Biochemist: The target is the PKD domain-containing protein from Angustibacter, and the binder is an 82-residue minibinder.
Target sequence: MTRALVQRAFRELHFAHPQVHVQPEGNVTLVNLPTYYEVRWPTAGFQPGEVATVRLLGRTVRVRPRAVSYTYRFGDGSRLGPTSDAGGPYPTGRVRHTYERTGDLPVSIEATYTGDYQLGGGNWEPIDVSVPITGDAVTVEVRQARARLEAASR
Starting binder sequence: METFEETTSSGRPVTVTRDGDRLTIVVDLFDAAADLDEPDPDTALPSDLPGEADRLVVELPVAIVDRLPDFLAEPAIAALRR

Here is the predicted structure of the unmutated complex.
Amino acid sequence: MTRALVQRAFRELHFAHPQVHVQPEGNVTLVNLPTYYEVRWPTAGFQPGEVATVRLLGRTVRVRPRAVSYTYRFGDGSRLGPTSDAGGPYPTGRVRHTYERTGDLPVSIEATYTGDYQLGGGNWEPIDVSVPITGDAVTVEVRQARARLEAASR
Amino acid sequence: METFEETTSSGRPVTVTRDGDRLTIVVDLFDAAADLDEPDPDTALPSDLPGEADRLVVELPVAIVDRLPDFLAEPAIAALRR
Repeated sequence: MTRALVQRAFRELHFAHPQVHVQPEGNVTLVNLPTYYEVRWPTAGFQPGEVATVRLLGRTVRVRPRAVSYTYRFGDGSRLGPTSDAGGPYPTGRVRHTYERTGDLPVSIEATYTGDYQLGGGNWEPIDVSVPITGDAVTVEVRQARARLEAASR
Repeated sequence: METFEETTSSGRPVTVTRDGDRLTIVVDLFDAAADLDEPDPDTALPSDLPGEADRLVVELPVAIVDRLPDFLAEPAIAALRR
């Protein structure tokens, strides 16, 4: 069993695609308001830490994915990453973006997977390849608040 | 469309109007300049009126109400719970 054969099987694994979670909830934000982003994992595909079992040359190989970095594409041409920060909720999350123009913008996250493998109940060994997986984009609606001062009617 | 009357924690009267996913908040002012958020530059301050400005009007999507400064957010959220 060669490392190269395990690496090929890893590249073909059906990984979970990272989903974008946005705050404010409902994916509506404002110009000049920090928007908070967080990685969420769907049940489809192999998530980070979820062991996959494959058969290679009559042997059982167990594969354990890990997400090692993220790249956030904010839809306005800007990005953050590669970073190990999976984000978090308002107000403590560190993955934040402030938009300067209104619009309906596609936001996506790319996760880079690596992992470990195990042959026949032996030790876990690093696979030493990276697989970038881009999740589906979500639409973030960037709007503007309006504020004005008025004199009351007499 | 629904209109609610509320009060800030400092006692200012607030009118909150919800129309679908849009929110309009009207706050009575007396010496409220220090309480104001950064106003929309498209709206001129009424500096040439006799006396002072009487109220602040803020319009925004309902979805982001809890990201407003507290003096706007608290009465708006209270109104939306009704």
Every structure and every binding effect discussed here is computed from models, not measured. Take the binder's Ile64 first, in the loop after strand 4. Might the I64A variant be expected to bind the target more poorly?

Structural biologist: Yes, poorer binding is predicted. In the starting design, Ile64 rests against the target's Pro24 and Leu30. The model gives no trustworthy placement for Ala64, so its new contacts are unknown. Alanine's smaller side chain probably fills less of that greasy spot. The starting design remains the running best.

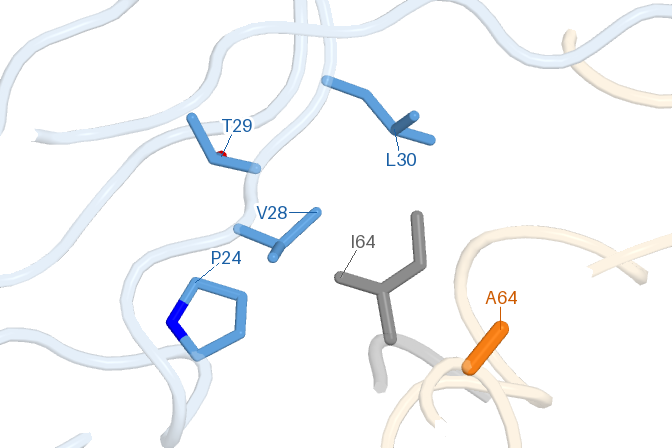
Close-up of I64A laid onto the earlier design's pose, with the old side chain gray, the new one orange, and the target's Pro24, Val28, Thr29 and Leu30 blue. In every panel, a dashed line is a polar contact in that particular model; the text follows the consensus of the predictions, so the two can differ.

Biochemist: Next, D40F + R67V. Asp40 is in a loop and Arg67 is in the loop beyond strand 4. Is binding gained or reduced?

Structural biologist: Reduced, and by a wide margin, in the predictions. Asp40 has no steady target contact. Arg67 does much more: it lies against the target's Leu33, Tyr36 and Tyr90, and its side chain hydrogen-bonds to the backbone of Pro34. Valine is shorter and its side chain cannot hydrogen-bond, which may explain part of the loss, but the two edits are not separated. The variant's pose is uncertain, and the starting design stays.

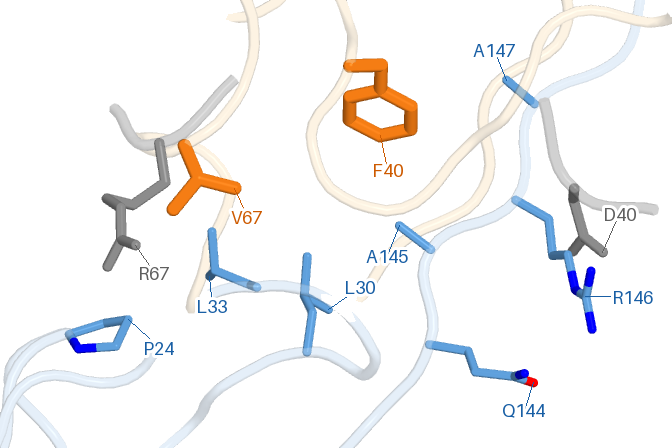
Close-up of D40F + R67V, with the target's Pro24, Leu30, Leu33, Gln144, Ala145, Arg146 and Ala147.

Biochemist: I need a binder at least as good as the running best. Does P61I, at the end of strand 4, clear that bar?

Structural biologist: No, it is predicted to fall far short. Pro61 sits on the target's Val28 and Leu30. Isoleucine is also hydrophobic, so lost greasiness is an unlikely cause; proline's rigid shape may matter here. With no reliable pose for Ile61, that remains a guess. Pro61 is kept.

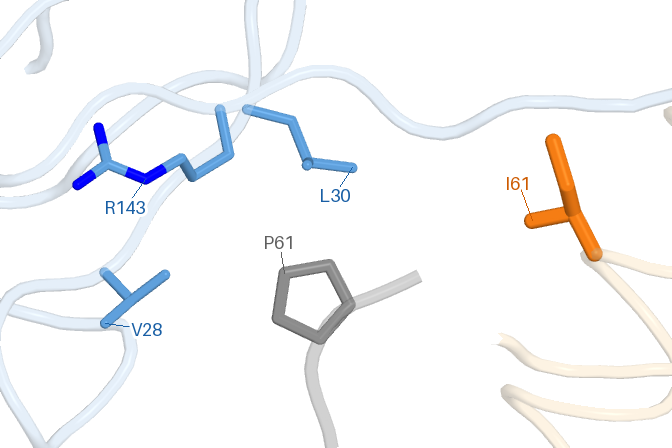
Close-up of P61I laid onto the earlier design's pose, with the target's Val28, Leu30 and Arg143.

Biochemist: Same position, opposite character: P61R. Is binding impaired?

Structural biologist: Yes, impaired, according to the models, though the drop is smaller than with isoleucine. Arginine would bring a positive charge to the place where Pro61 meets Val28 and Leu30, a poor match for two hydrophobic side chains. Its actual contacts can't be read with confidence. The starting design is still the running best.

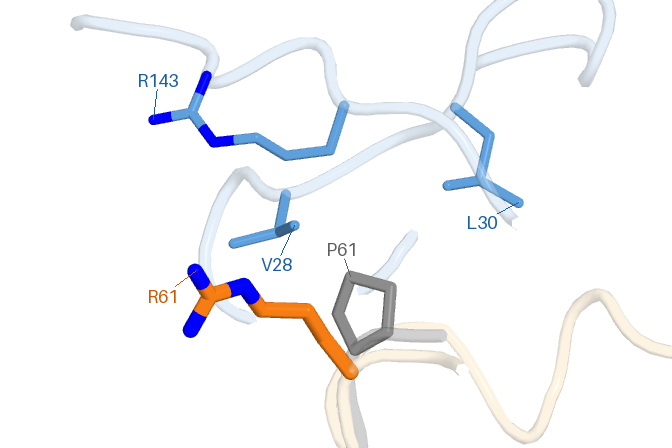
Close-up of P61R laid onto the earlier design's pose, with the target's Val28, Leu30 and Arg143.

Biochemist: Now L49I, in the loop before strand 4. Would it be a step backward for this binder?

Structural biologist: No, more like standing still: predicted binding is about the same. Leu49 has no steady contact in the starting design, whereas Ile49 rests on the target's Ala151. The pose shifts as well, bringing the binder's Leu60 onto Ala145 and giving Asp70 a hydrogen bond to Tyr90. Those additions bring no predicted benefit, and the contacts don't say why. The edit is not carried forward.

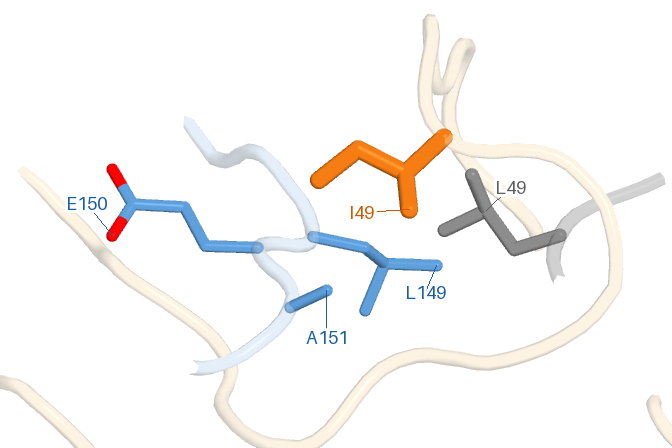
Close-up of L49I, the old binder laid onto the new pose, with the target's Leu149, Glu150 and Ala151.

Biochemist: V57W + I64M changes the middle of strand 4 and the loop after it. I'd be very thankful if you could tell me whether this variant loses or gains affinity relative to the running best.

Structural biologist: It loses affinity, heavily, in the predictions. Val57 pairs backbone to backbone with the target's Arg148 and also touches Glu150; Ile64 covers Pro24 and Leu30. Tryptophan is much bulkier than valine and may not fit beside that strand. Met64 could contribute too, and the pose is unresolved. Both original residues stay.

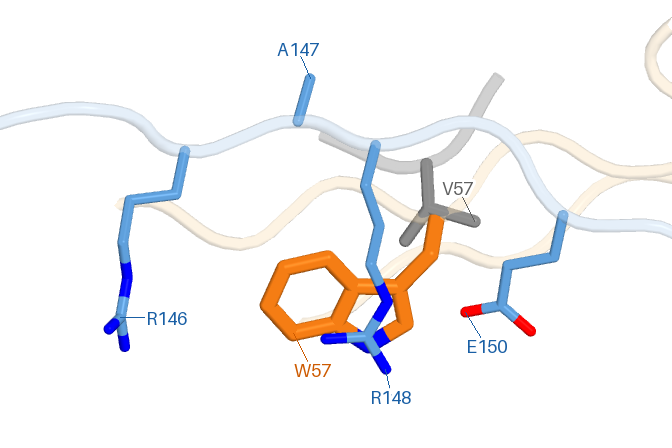
Close-up of V57W from the V57W + I64M variant, with the target's Arg146, Ala147, Arg148 and Glu150.

Biochemist: Then L36F + A63W, with Leu36 in helix 1 and Ala63 in the loop after strand 4. Might this variant be expected to bind more poorly?

Structural biologist: Yes, much poorer binding is expected. Leu36 has no steady target contact, while little Ala63 sits against Val28. A tryptophan there probably demands more room than the site offers, although Phe36 may share the blame. No dependable pose emerges, and the starting design holds its place.

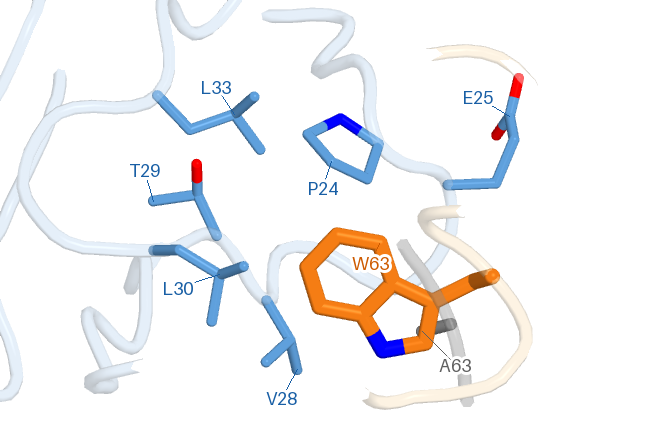
Close-up of A63W from the L36F + A63W variant, with the target's Pro24, Glu25, Val28, Thr29, Leu30 and Leu33.

Biochemist: L36A + R55P returns to helix 1 and adds an edit in strand 4. Is binding gained or reduced?

Structural biologist: Reduced, and the predicted drop is large. Arg55 pairs with the target's Glu150 through both backbones, and its side chain adds a salt bridge to the same residue. Proline has no backbone N–H to donate and no charge, so it likely weakens both links. L36A came along, however, and the variant's pose is unclear. Neither edit is kept.

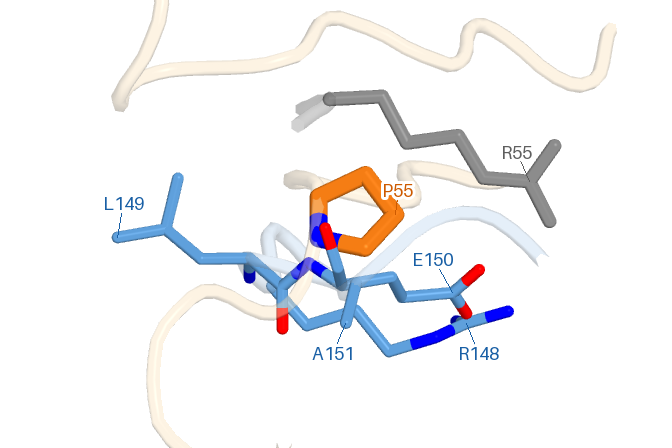
Close-up of R55P from the L36A + R55P variant, laid onto the earlier design's pose, with the target's Arg148, Leu149, Glu150 and Ala151.

Biochemist: T43Y + A44F puts two aromatic residues side by side in a loop. Does it at least match the running best?

Structural biologist: No, it is predicted to fall short. Neither Thr43 nor Ala44 has a steady target contact, so no known contact is being given up. Two large rings may simply crowd the loop, but the model can't place them reliably. The starting design continues as the running best.

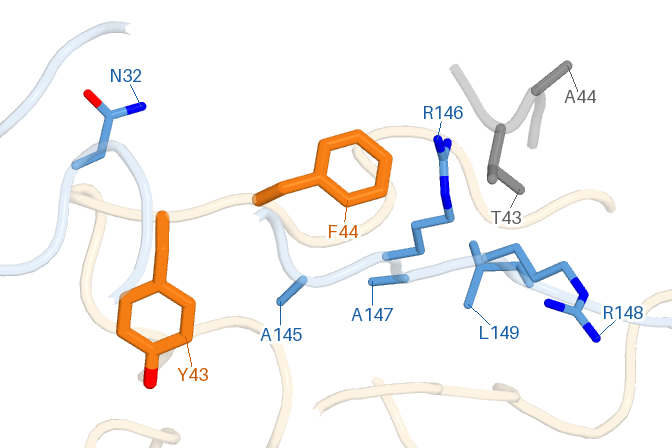
Close-up of T43Y + A44F laid onto the earlier design's pose, with the target's Asn32, Ala145, Arg146, Ala147, Arg148 and Leu149.

Biochemist: A53G + I64V alters the loop just before strand 4 and the one just after it. Is binding impaired?

Structural biologist: Not at all; it's enhanced, by prediction. Val64 keeps Ile64's contacts with Pro24 and Leu30. Gly53 makes only light contact where Ala53 had rested on Leu149. The pose shifts: Pro50 and Glu52 now form backbone pairs with Leu149, and Leu49 reaches Ala147, while Asp54 leaves Ala151 and Ala152. Glycine's flexibility may help the loop settle, though the edits' shares can't be separated. Both are carried forward in the new running best.

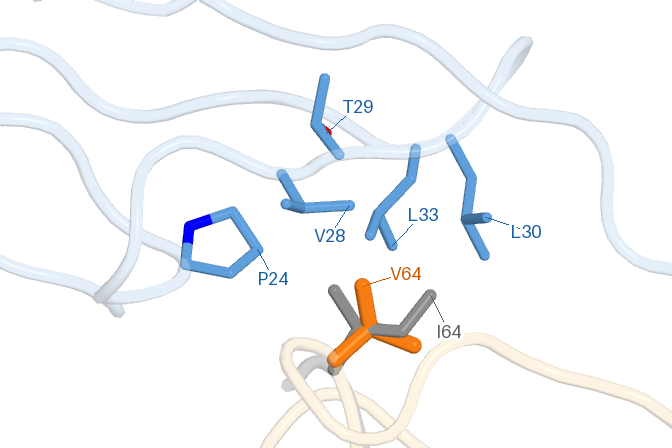
Close-up of I64V from the A53G + I64V variant, with the target's Pro24, Val28, Thr29, Leu30 and Leu33.

Biochemist: From there, G53A + R67V restores the alanine and removes the arginine. Would that be a step backward?

Structural biologist: Yes, predicted binding worsens greatly. Arg67 still touches Leu33, Tyr36 and Tyr90 and hydrogen-bonds to Pro34's backbone, and valine cannot replace that polar link. Losing Gly53 may also hurt; the pair doesn't tell us which matters more, and the pose is doubtful. Gly53 and Arg67 both stay.

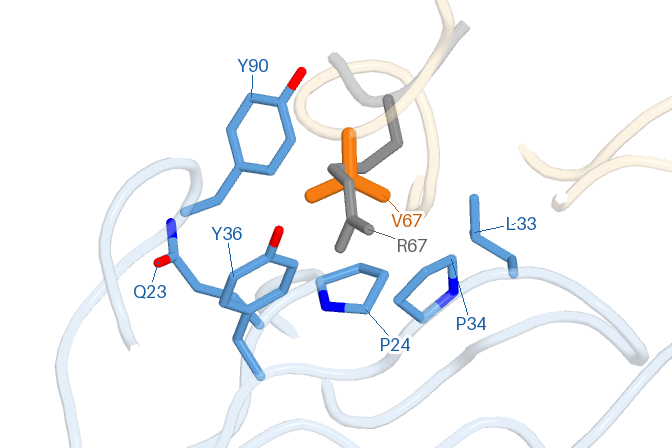
Close-up of R67V from the G53A + R67V variant, with the target's Gln23, Pro24, Leu33, Pro34, Tyr36 and Tyr90.

Biochemist: T43S + R55V comes next, in the loop and in strand 4. Does this variant lose or gain affinity relative to the running best?

Structural biologist: It gains affinity, in the models. Val55 gives up the salt bridge with Glu150 but keeps the backbone pairing, and it still lies against Glu150 and Ala152. Valine's hydrophobic side chain plausibly suits Ala152. Ser43's backbone now hydrogen-bonds to Asn32, Asp28 forms a salt bridge with Arg154, and Pro46 meets Ala145, while Asp54 loses its hydrogen bond to Ala152's backbone. The credit belongs to the pair, and both edits join the running best.

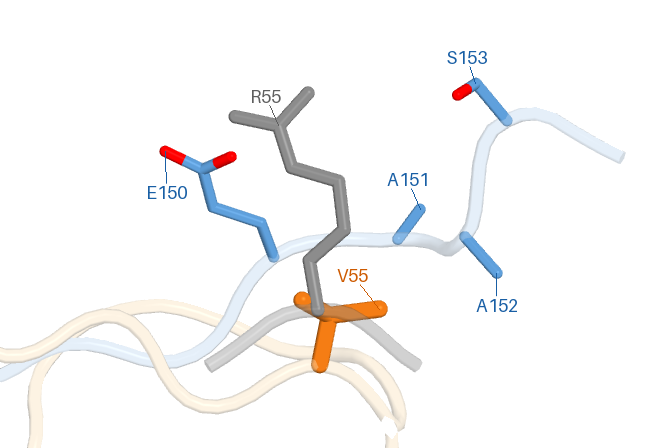
Close-up of R55V from the T43S + R55V variant, with the target's Glu150, Ala151, Ala152 and Ser153.

Biochemist: D54S, at the start of strand 4: might it be expected to bind more poorly?

Structural biologist: Yes, poorer binding is predicted. Asp54's backbone pairing with Glu150 disappears, leaving Ser54 only a light touch on Glu150 and Ala152. Phe30 gains Ala152 and Ser153, and Gly51 pairs with Arg154, but Ser43, Pro46 and Leu49 each lose a contact. The lost strand pairing is a likely reason. Asp54 is retained.

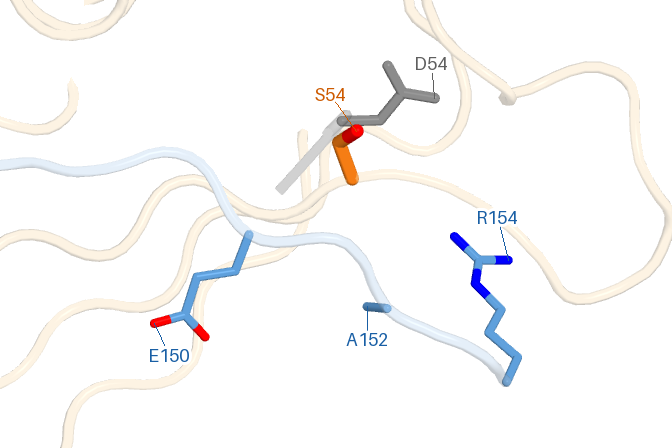
Close-up of D54S, with the target's Glu150, Ala152 and Arg154.

Biochemist: L29I + V58A: one loop edit, one in strand 4. Is binding gained or reduced?

Structural biologist: Reduced, far below the running best by prediction. Yet Leu29 only grazes Leu149, and Val58 only grazes Arg146 and Ala147. Such slight contacts don't explain so large a loss, and the variant's pose is unsettled. Both residues remain as they were.

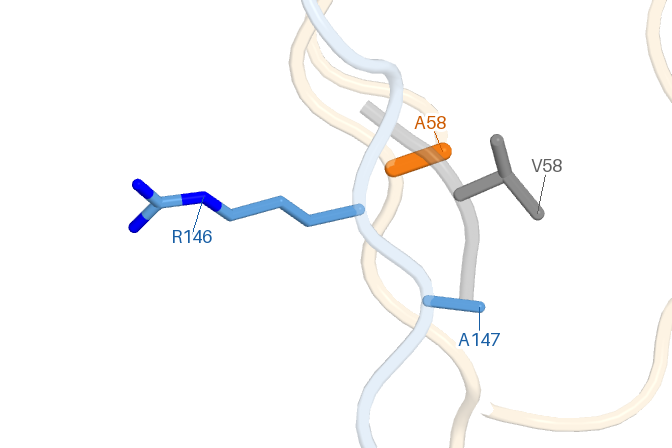
Close-up of V58A from the L29I + V58A variant, with the target's Arg146 and Ala147.

Biochemist: D70R reverses a charge in helix 2. Does it clear the bar set by the running best?

Structural biologist: Yes, and surpasses it, in the predictions. Oddly, the contacts point the other way: Asp70's hydrogen bond to Tyr90 goes, and Arg70 touches nothing steadily. Ser43 loses its link to Asn32, and Phe71 leaves Leu30 and Leu33. The listed contacts don't explain the gain. D70R is carried forward.

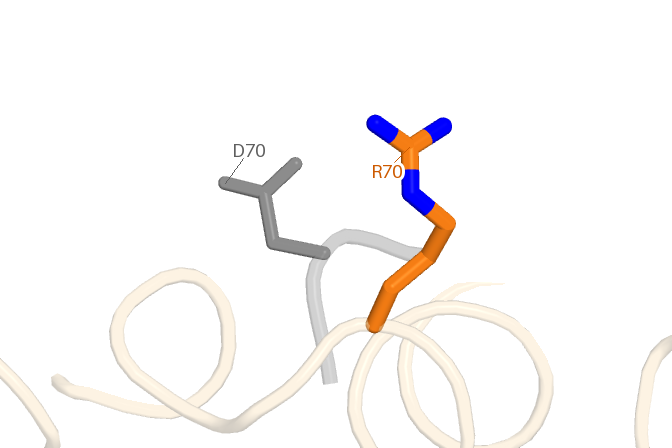
Close-up of D70R, the old binder laid onto the new pose, with no target residue close enough to be drawn.

Biochemist: And P46Q + L56V, in the loop before strand 4 and in the strand itself: is binding impaired?

Structural biologist: Yes, severely, by prediction. Pro46 covers Ala145, Arg146 and Ala147, and Gln46 has no steady contact. Leu56 sits on Leu149, which the shorter Val56 only brushes. Glu52's backbone pairing also moves from Leu149 to Glu150. Less hydrophobic cover is a plausible cause, shared between the edits. Neither is kept.

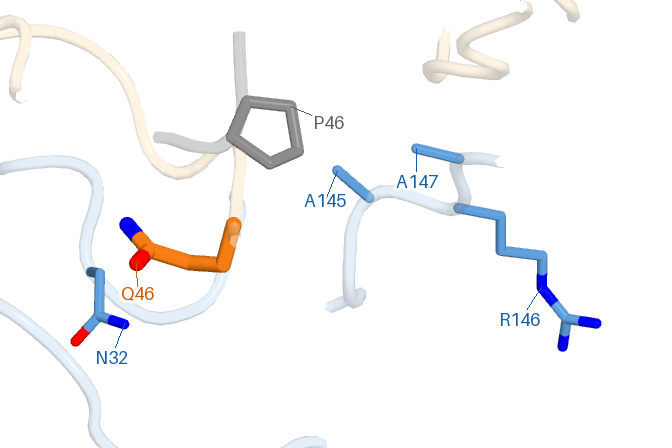
Close-up of P46Q from the P46Q + L56V variant, with the target's Asn32, Ala145, Arg146 and Ala147.

Biochemist: So which design is best overall?

Structural biologist: The one carrying A53G + I64V + T43S + R55V + D70R, predicted to bind far better than the starting design.
Final binder sequence: METFEETTSSGRPVTVTRDGDRLTIVVDLFDAAADLDEPDPDSALPSDLPGEGDVLVVELPVAVVDRLPRFLAEPAIAALRR

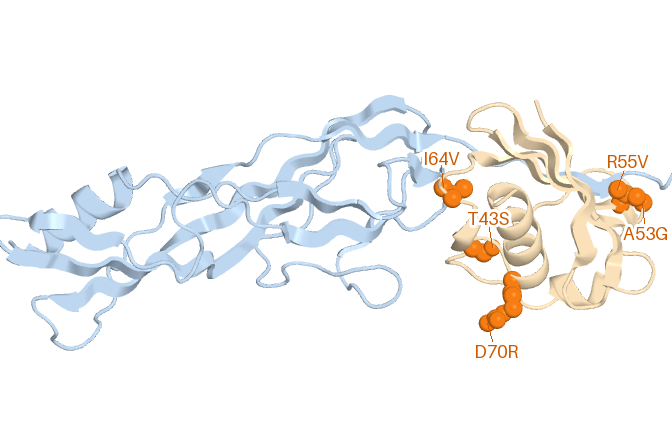
The whole final complex, target pale blue and binder pale orange, with the side chains that differ from the start as orange spheres.

Biochemist: What does this target want from a binder?

Structural biologist: The predictions favor a strand that pairs with the target's 146–150 stretch, through binder residues 54, 55, 57 and 59, with 50 and 52 pairing just before it. Keep Asp54, since serine there loses its pairing. At 55, valine works as part of an improving pair; avoid proline, which fares badly alongside another edit.

Around the target's Pro24, Val28 and Leu30, keep Pro61, because isoleucine and arginine each fail alone. Position 64 favors a mid-sized branched hydrophobic: alanine is too little, valine serves well in a pair, and methionine is doubtful. Small Ala63 looks safer than tryptophan. Arg67 suits the Leu33, Pro34, Tyr36 and Tyr90 corner; both variants with valine there do poorly, though each carries a second edit.

Keep Pro46 and Leu56 as hydrophobic cover, and Val57 rather than tryptophan, remembering that these were tested only in pairs. Gly53 and Ser43 belong to improving pairs, while bulky aromatics at 43 and 44 together look unfavorable. Leu49 tolerates isoleucine without gain. Arg70 is favored on its own, for reasons the contacts don't reveal.